Minibinder design against a Mucilaginibacter DUF4843 protein

The target is a DUF4843 domain-containing protein from Mucilaginibacter.

Target sequence: MKKISLIATLLLAVLILQKCTKDTVSASAQSNTLLFAVINDTTWNAVTVNASITYNSASKTKVLACTAIGANKEVNFSVTQTYNAINTTGFPLSTFNADVAGNNTFSYLTNGSGGYTQQGTVAPGSGTVIVSAIDSVKKVITGTFSFLAKQNNYDSNGNIVSITISGVQAGSFNNMPYTFISK

Starting binder, the initial template: SEELKEKGVEKIVEKLKDMIGEYKEDVKAFGLVILENIEELNEEEFLEEFQEFLMFLRAKHGKQITVSVEDMKKIYKDMKELYEKLKKEEEQ

Co-folded model of the target and the binder:
């Protein structure tokens, strides 16, 4: 762990505490849709949401996957839980973080002249889904998510010439319908 | 010569305003931490620290950030030059 990163983090943590009320108010403005987020400081409401919980009996896993699309933007997350319980149960109420193993993944895409392209990648520690409630009879799930994506931009020779950081923050889904799939 | 440090750091980081917006106090604080530790940093290490700082700024302020590698390298060079200038003035 680098010495300077610790010092910079400490100084900036003090500044963050002084501003947290302002940032919280901005993040909570638009919460009446099935799935909402703040993408690069702009409020965003998904128009199309497709979510599933897939149980795989061979691997004994459940995967919650969500694709949300609107306004030429697409947000995806996929989180995995090892599961040996009854197949008809819902999904655990837990926190899932982007990890080295790739069990929990996140992506942000934007639609341009060549179609949807991914805007950076999400490193371990830079993405989270929190599942806070589920109704496995009605098949709806509630939670929050956030992630930061770092993109290396290259010239024609393959050299990195700039770094772009995008973010999907203050994400929420409220009673989001899901399809249950058993394999 | 704390005034000279702050003025020198502000001048060096001023070019970042066009790239990352109105985060002047955070960028100045980062610049001062870099200056205090510049003897322990090579360019590659500085670029890694700068990227971590950019991730923090993005998380804090919410706006998309893009910074060129060339500008990050120039900041490193200018910080080393400022450090050497300040060191030379102490020897007067």

All structures and binding effects described here are computed predictions, and none has been measured.

Variant 1. The replacement is p.Asn37Gly, in binder helix 2. Per the model, it probably leaves affinity for the target about the same. Binder Asn37 has no consistent partner on the target, and Gly37 only grazes target Ile4, near the N terminus. Glycine tends to destabilize a helix, but no cost is apparent here, and the lost amide presumably contributes little to binding. The starting binder remains the template.

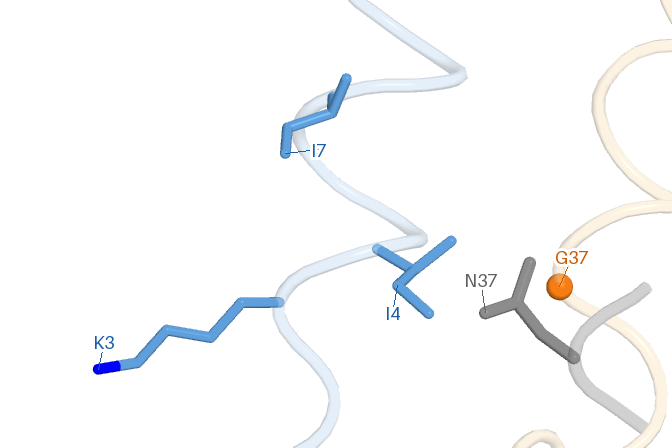
Close-up of p.Asn37Gly, with the old residue in gray, the new one in orange, and target Lys3, Ile4 and Ile7 in blue. Throughout, dashed lines are the polar contacts of just the one model drawn; only those that persist from model to model count as bonds in the text.

Variant 2. For the binder in complex with the target, the loop replacement p.Gln64His is predicted to be a strongly affinity-reducing change. Binder Gln64 lies against target Asn40 and Thr164 and hydrogen-bonds to target Ser166. With His64, the binder cannot be placed reliably, so there are no new contacts to interpret. Histidine can also form hydrogen bonds, but its rigid ring may be unable to match the reach and geometry of the flexible glutamine side chain. The template keeps Gln64.

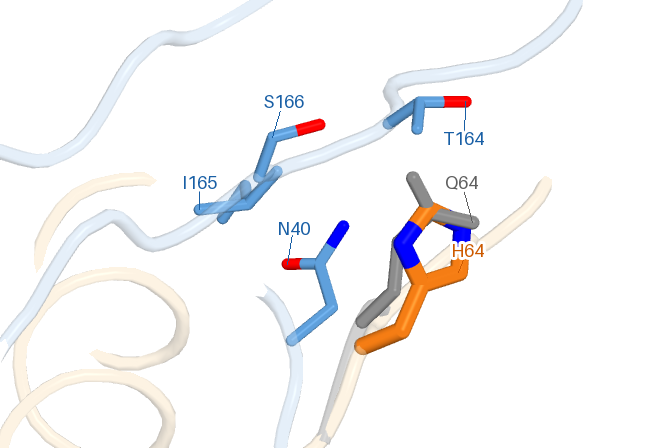
The p.Gln64His site with target Asn40, Thr164, Ile165 and Ser166.

Variant 3. The annotation for p.Ile65Tyr, in the binder's strand, reads: probably a much worse binder, by prediction. Binder Ile65 makes a main-chain hydrogen bond with the main chain of target Ile165, as paired strands do. The Tyr65 variant yields no trustworthy arrangement of the complex. Tyrosine has the same backbone groups, so the bond alone does not explain the loss. One possibility is that the large ring cannot fit where isoleucine does and pushes the strand out of position. Ile65 stays.

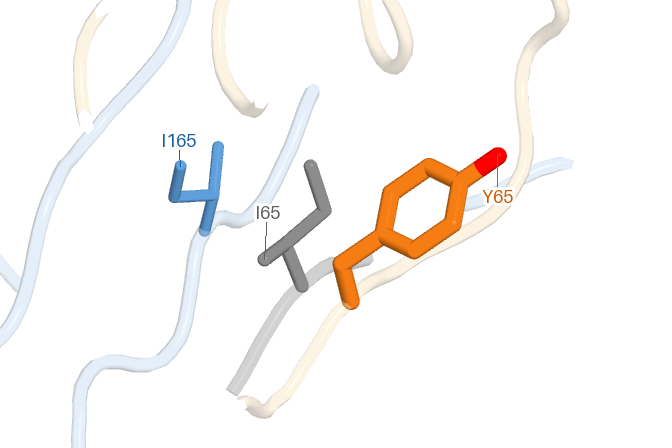
The p.Ile65Tyr site with target Ile165.

Variant 4. Carrying p.Met55Ile in helix 3, this variant behaves in the model as an improved binder. Binder Met55 rests against target Leu148, Lys150 and Ile165, whereas Ile55 meets target Ala123. Elsewhere, binder Met72 in helix 4 gains contact with target Ile163. Isoleucine is still hydrophobic but shorter and branched, which may let the helices settle more snugly against the target. Giving up old contacts need not be costly when the surrounding packing adjusts. This variant becomes the template.

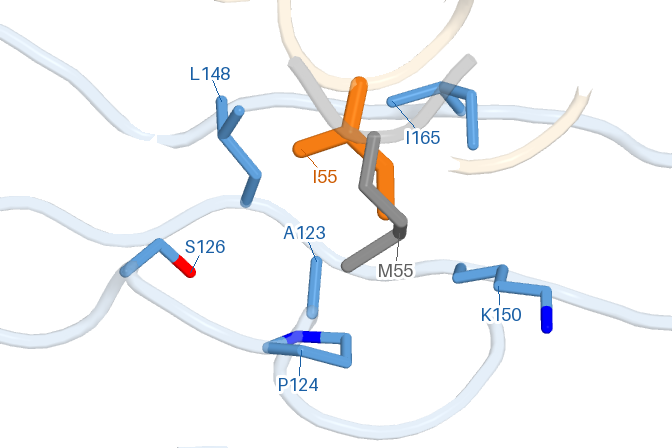
View of p.Met55Ile with target Ala123, Pro124, Ser126, Leu148, Lys150 and Ile165.

Variant 5. Per the model, p.Ala59Gly in helix 3 probably does not alter affinity appreciably. Binder Ala59 only brushes target Leu148 and Gln169 in this template, while Gly59 hydrogen-bonds to that glutamine through its backbone. The binder shifts: its Asn37 and Glu49 reach target Leu6, with Glu49 also bonding to the leucine's backbone, and its Met72 leaves target Ile163. These gains and losses may offset each other. The replacement is not kept.

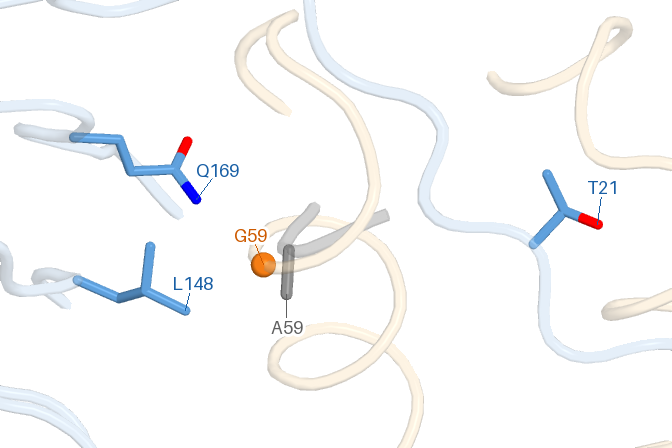
View of p.Ala59Gly with target Thr21, Leu148 and Gln169.

Variant 6. In the modelled complex, p.Met72Phe in helix 4 is a sharply affinity-reducing change. Binder Phe72 contacts target Ile163 just as Met72 does, and binder Ile55 even gains contact with target Ile165, so the contacts do not account for the drop. A rigid aromatic ring may strain a space that flexible methionine fills comfortably. The template retains Met72.

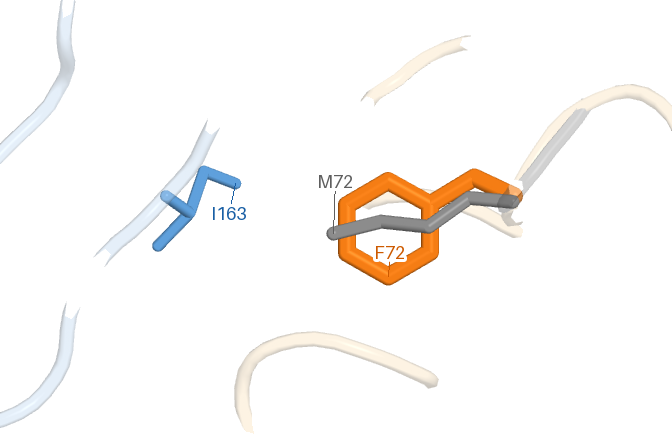
Close-up of p.Met72Phe with target Ile163.

Variant 7. The computed annotation for p.Glu49Ser, in helix 3, is: probably a neutral change. Binder Glu49 skims target Ile4, Ile7, Ala8 and Leu11, and Ser49 is similarly marginal beside target Ile7, Leu10 and Leu11. The binder moves somewhat, bringing its Asp26, Phe30 and Val33 against target Gln18, Val14 and Ala13, respectively. That these additions bring no clear benefit suggests that contacts with the target's largely hydrophobic N-terminal segment count for little. The template is unchanged.

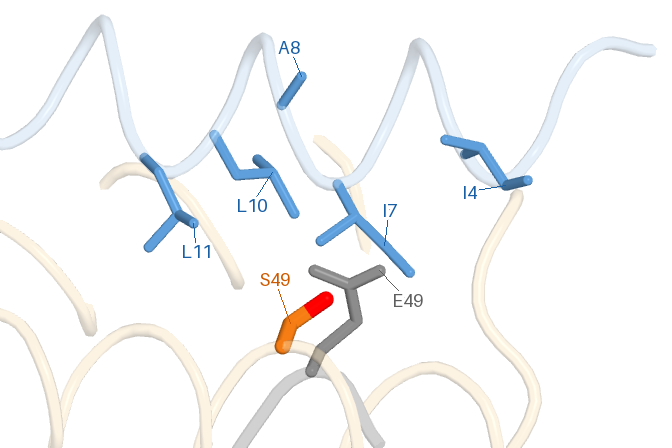
The p.Glu49Ser site with target Ile4, Ile7, Ala8, Leu10 and Leu11.

Variant 8. With p.Val69Leu in helix 4, the variant is predicted to behave as a binder roughly equivalent to the template. Both residues sit against target Ile160 and Val161 and make a main-chain hydrogen bond with the latter. The binder shifts, and its Glu49 picks up target Leu6. The site seems to accept a slightly larger aliphatic side chain without rewarding it. Val69 is retained.

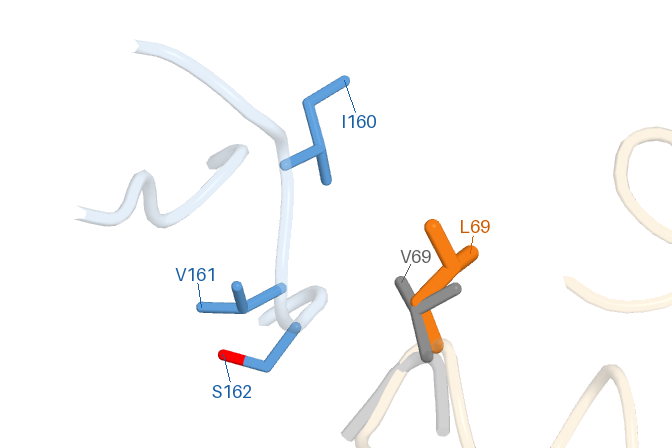
View of p.Val69Leu with target Ile160, Val161 and Ser162.

Variant 9. Per the model, p.Val33Arg in helix 2 probably lowers affinity greatly. Binder Val33 touches target Ile7 in the starting design but has no persistent target contact in the current template, and Arg33 has none either. The binder nevertheless adopts a different placement on the target. Direct contacts offer no explanation, though a long, charged side chain in place of a small hydrophobic one could disturb the binder's own packing. The replacement is dropped.

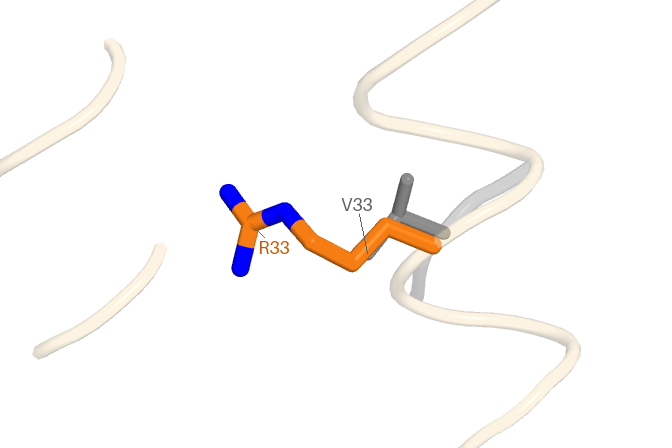
Close-up of p.Val33Arg, with the old binder superimposed on the new placement and no target residue near enough to draw.

Variant 10. For the binder in complex with the target, p.Asn37Val in helix 2 is computed to be about affinity-neutral. Neither residue engages the target consistently. The binder shifts and its Met72 loses contact with target Ile163, without a clear penalty. Since glycine and valine both fare much like asparagine, position 37 appears to have little influence on binding. The template stays as it is.

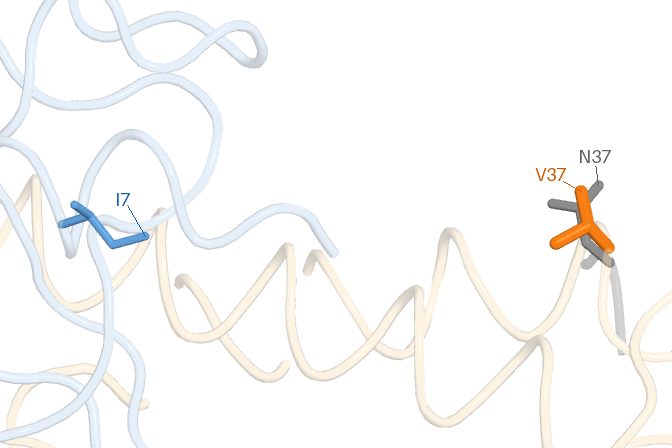
The p.Asn37Val site with target Ile7.

Variant 11. The annotation for p.Leu54Met, in helix 3, reads: probably a better binder, as modelled. Binder Leu54 only just reaches target Ile165, whereas Met54 settles against both target Ile163 and Ile165. Side chains two apart on a strand point the same way, so these isoleucines offer a continuous hydrophobic patch. The longer, unbranched methionine plausibly covers it better than leucine can. This variant, which also carries Ile55, becomes the template.

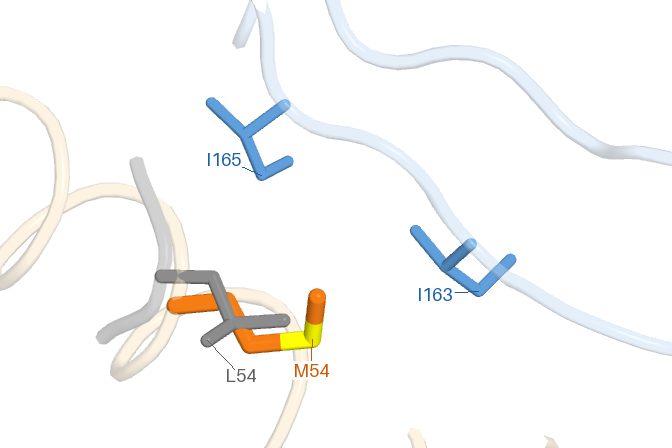
Close-up of p.Leu54Met with target Ile163 and Ile165.

Variant 12. Bearing p.Arg58Gln in helix 3, the variant behaves in the prediction as a greatly improved binder. Binder Arg58 hydrogen-bonds to target Asn40, Gln169 and the backbone of Gly167, and lies against target Leu148, Ile165 and Gly167. Gln58 keeps the bond to target Asn40 and rests on target Ile165 and Ser166. Meanwhile, Lys63 in the binder's loop gains a salt bridge with target Asp41. The smaller, neutral amide may fit beside the target strand more easily, and removing a positive charge may favor the lysine's ion pair. Either could outweigh the lost hydrogen bonds. Gln58 joins the template.

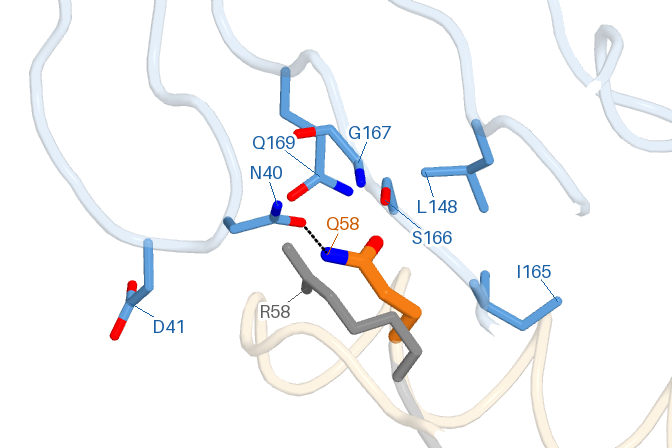
View of p.Arg58Gln with target Asn40, Asp41, Leu148, Ile165, Ser166, Gly167 and Gln169.

Variant 13. Two replacements come together, p.Asn42Ser in a loop and p.Phe56Met in helix 3. Per the model, the pair probably makes little difference to affinity. Binder position 42 has no lasting target contact with either residue. Binder Phe56 has none either, but Met56 meets target Leu11 and Val14. The salt bridge between binder Lys63 and target Asp41 is lost. Gain and loss may cancel, although the effects of the two replacements cannot be separated. The pair is not adopted.

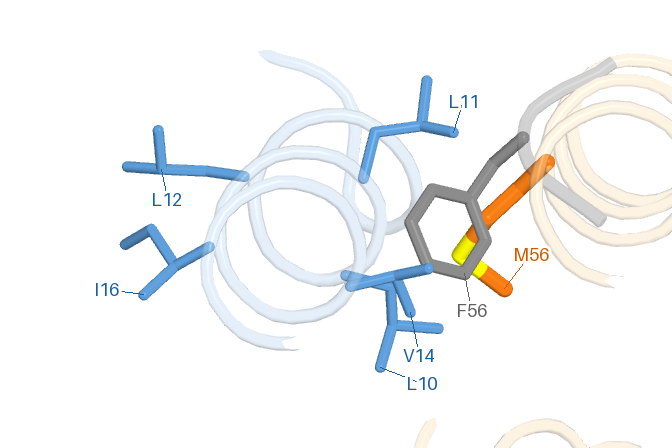
The p.Phe56Met site with target Leu10, Leu11, Leu12, Val14 and Ile16.

Variant 14. On the current template, p.Ala59Gly in helix 3 is predicted to be an essentially affinity-neutral change. Here binder Ala59 has the backbone hydrogen bond to target Gln169, and Gly59 makes only glancing contact with target Leu148 and Gln169. This reverses the contacts of variant 5 with the same outcome, which suggests that the bond depends on its surroundings and is not decisive. Ala59 remains.

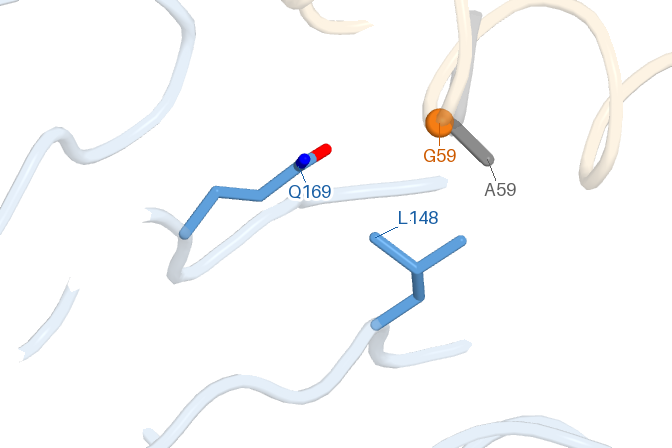
Close-up of p.Ala59Gly with target Leu148 and Gln169.

Variant 15. The replacements are p.Ile20Val in helix 1 and p.Phe56Met in helix 3, and their computed annotation is: probably a better binder. Neither position holds a stable contact with the target before or after, so the contacts leave the gain unexplained. Both replacements trim a hydrophobic side chain and might adjust how the binder's helices fit together. Met56 also appears in the neutral variant 13, but neither replacement is tested alone, so the credit belongs to the pair. Both are carried forward.

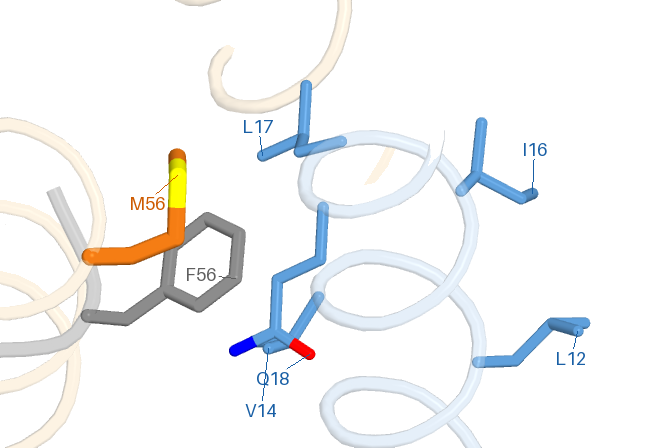
View of p.Phe56Met with target Leu12, Val14, Ile16, Leu17 and Gln18.

The best design overall is variant 15, which combines p.Ile20Val, p.Leu54Met, p.Met55Ile, p.Phe56Met and p.Arg58Gln. It is predicted to bind far better than the starting design, and its interface is modelled with confidence.

Final binder sequence: SEELKEKGVEKIVEKLKDMVGEYKEDVKAFGLVILENIEELNEEEFLEEFQEFMIMLQAKHGKQITVSVEDMKKIYKDMKELYEKLKKEEEQ

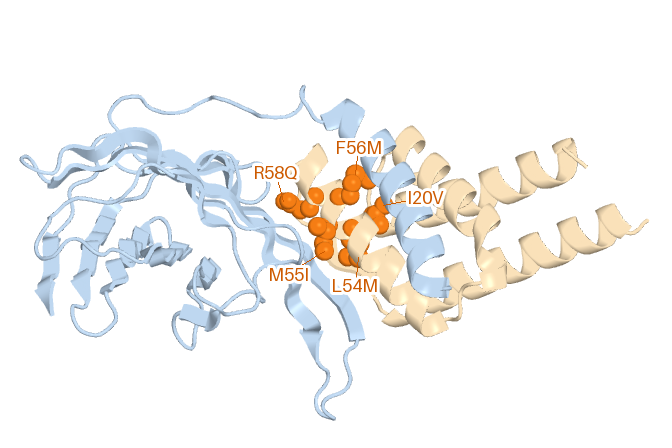
The whole final complex, with the target in pale blue, the binder in pale orange, and side chains that differ from the start as orange spheres.

The predictions favor a binder built around the target strand from Val161 to Gly167. Binder Ile65, Val67 and Val69 pair their backbones with target Ile165, Ile163 and Val161, respectively. Nonaromatic hydrophobic side chains complete the packing: binder Met54 spans target Ile163 and Ile165, binder Ile55 meets target Ala123 and Ile165, and binder Met72 adjoins target Ile163. Either valine or leucine serves at binder position 69.

Around this core, the favored contacts are polar. Glutamine is preferred to arginine at binder position 58, where it bonds to target Asn40, and to histidine at position 64, where it bonds to target Ser166. Target Asp41 takes a backbone hydrogen bond from binder Gly62 and a salt bridge from binder Lys63. Binder Gln51 and Thr66 hydrogen-bond to target Lys150 and Thr164, respectively, though no variant tests them.

The predictions argue against the ring-bearing residues His64, Tyr65 and Phe72 in the binder, and against Arg33 despite its lack of a lasting target contact. Added contacts with the target's N-terminal segment bring no clear predicted gain. They favor preserving the strand pairing and refining the fit of helix 3 beside it.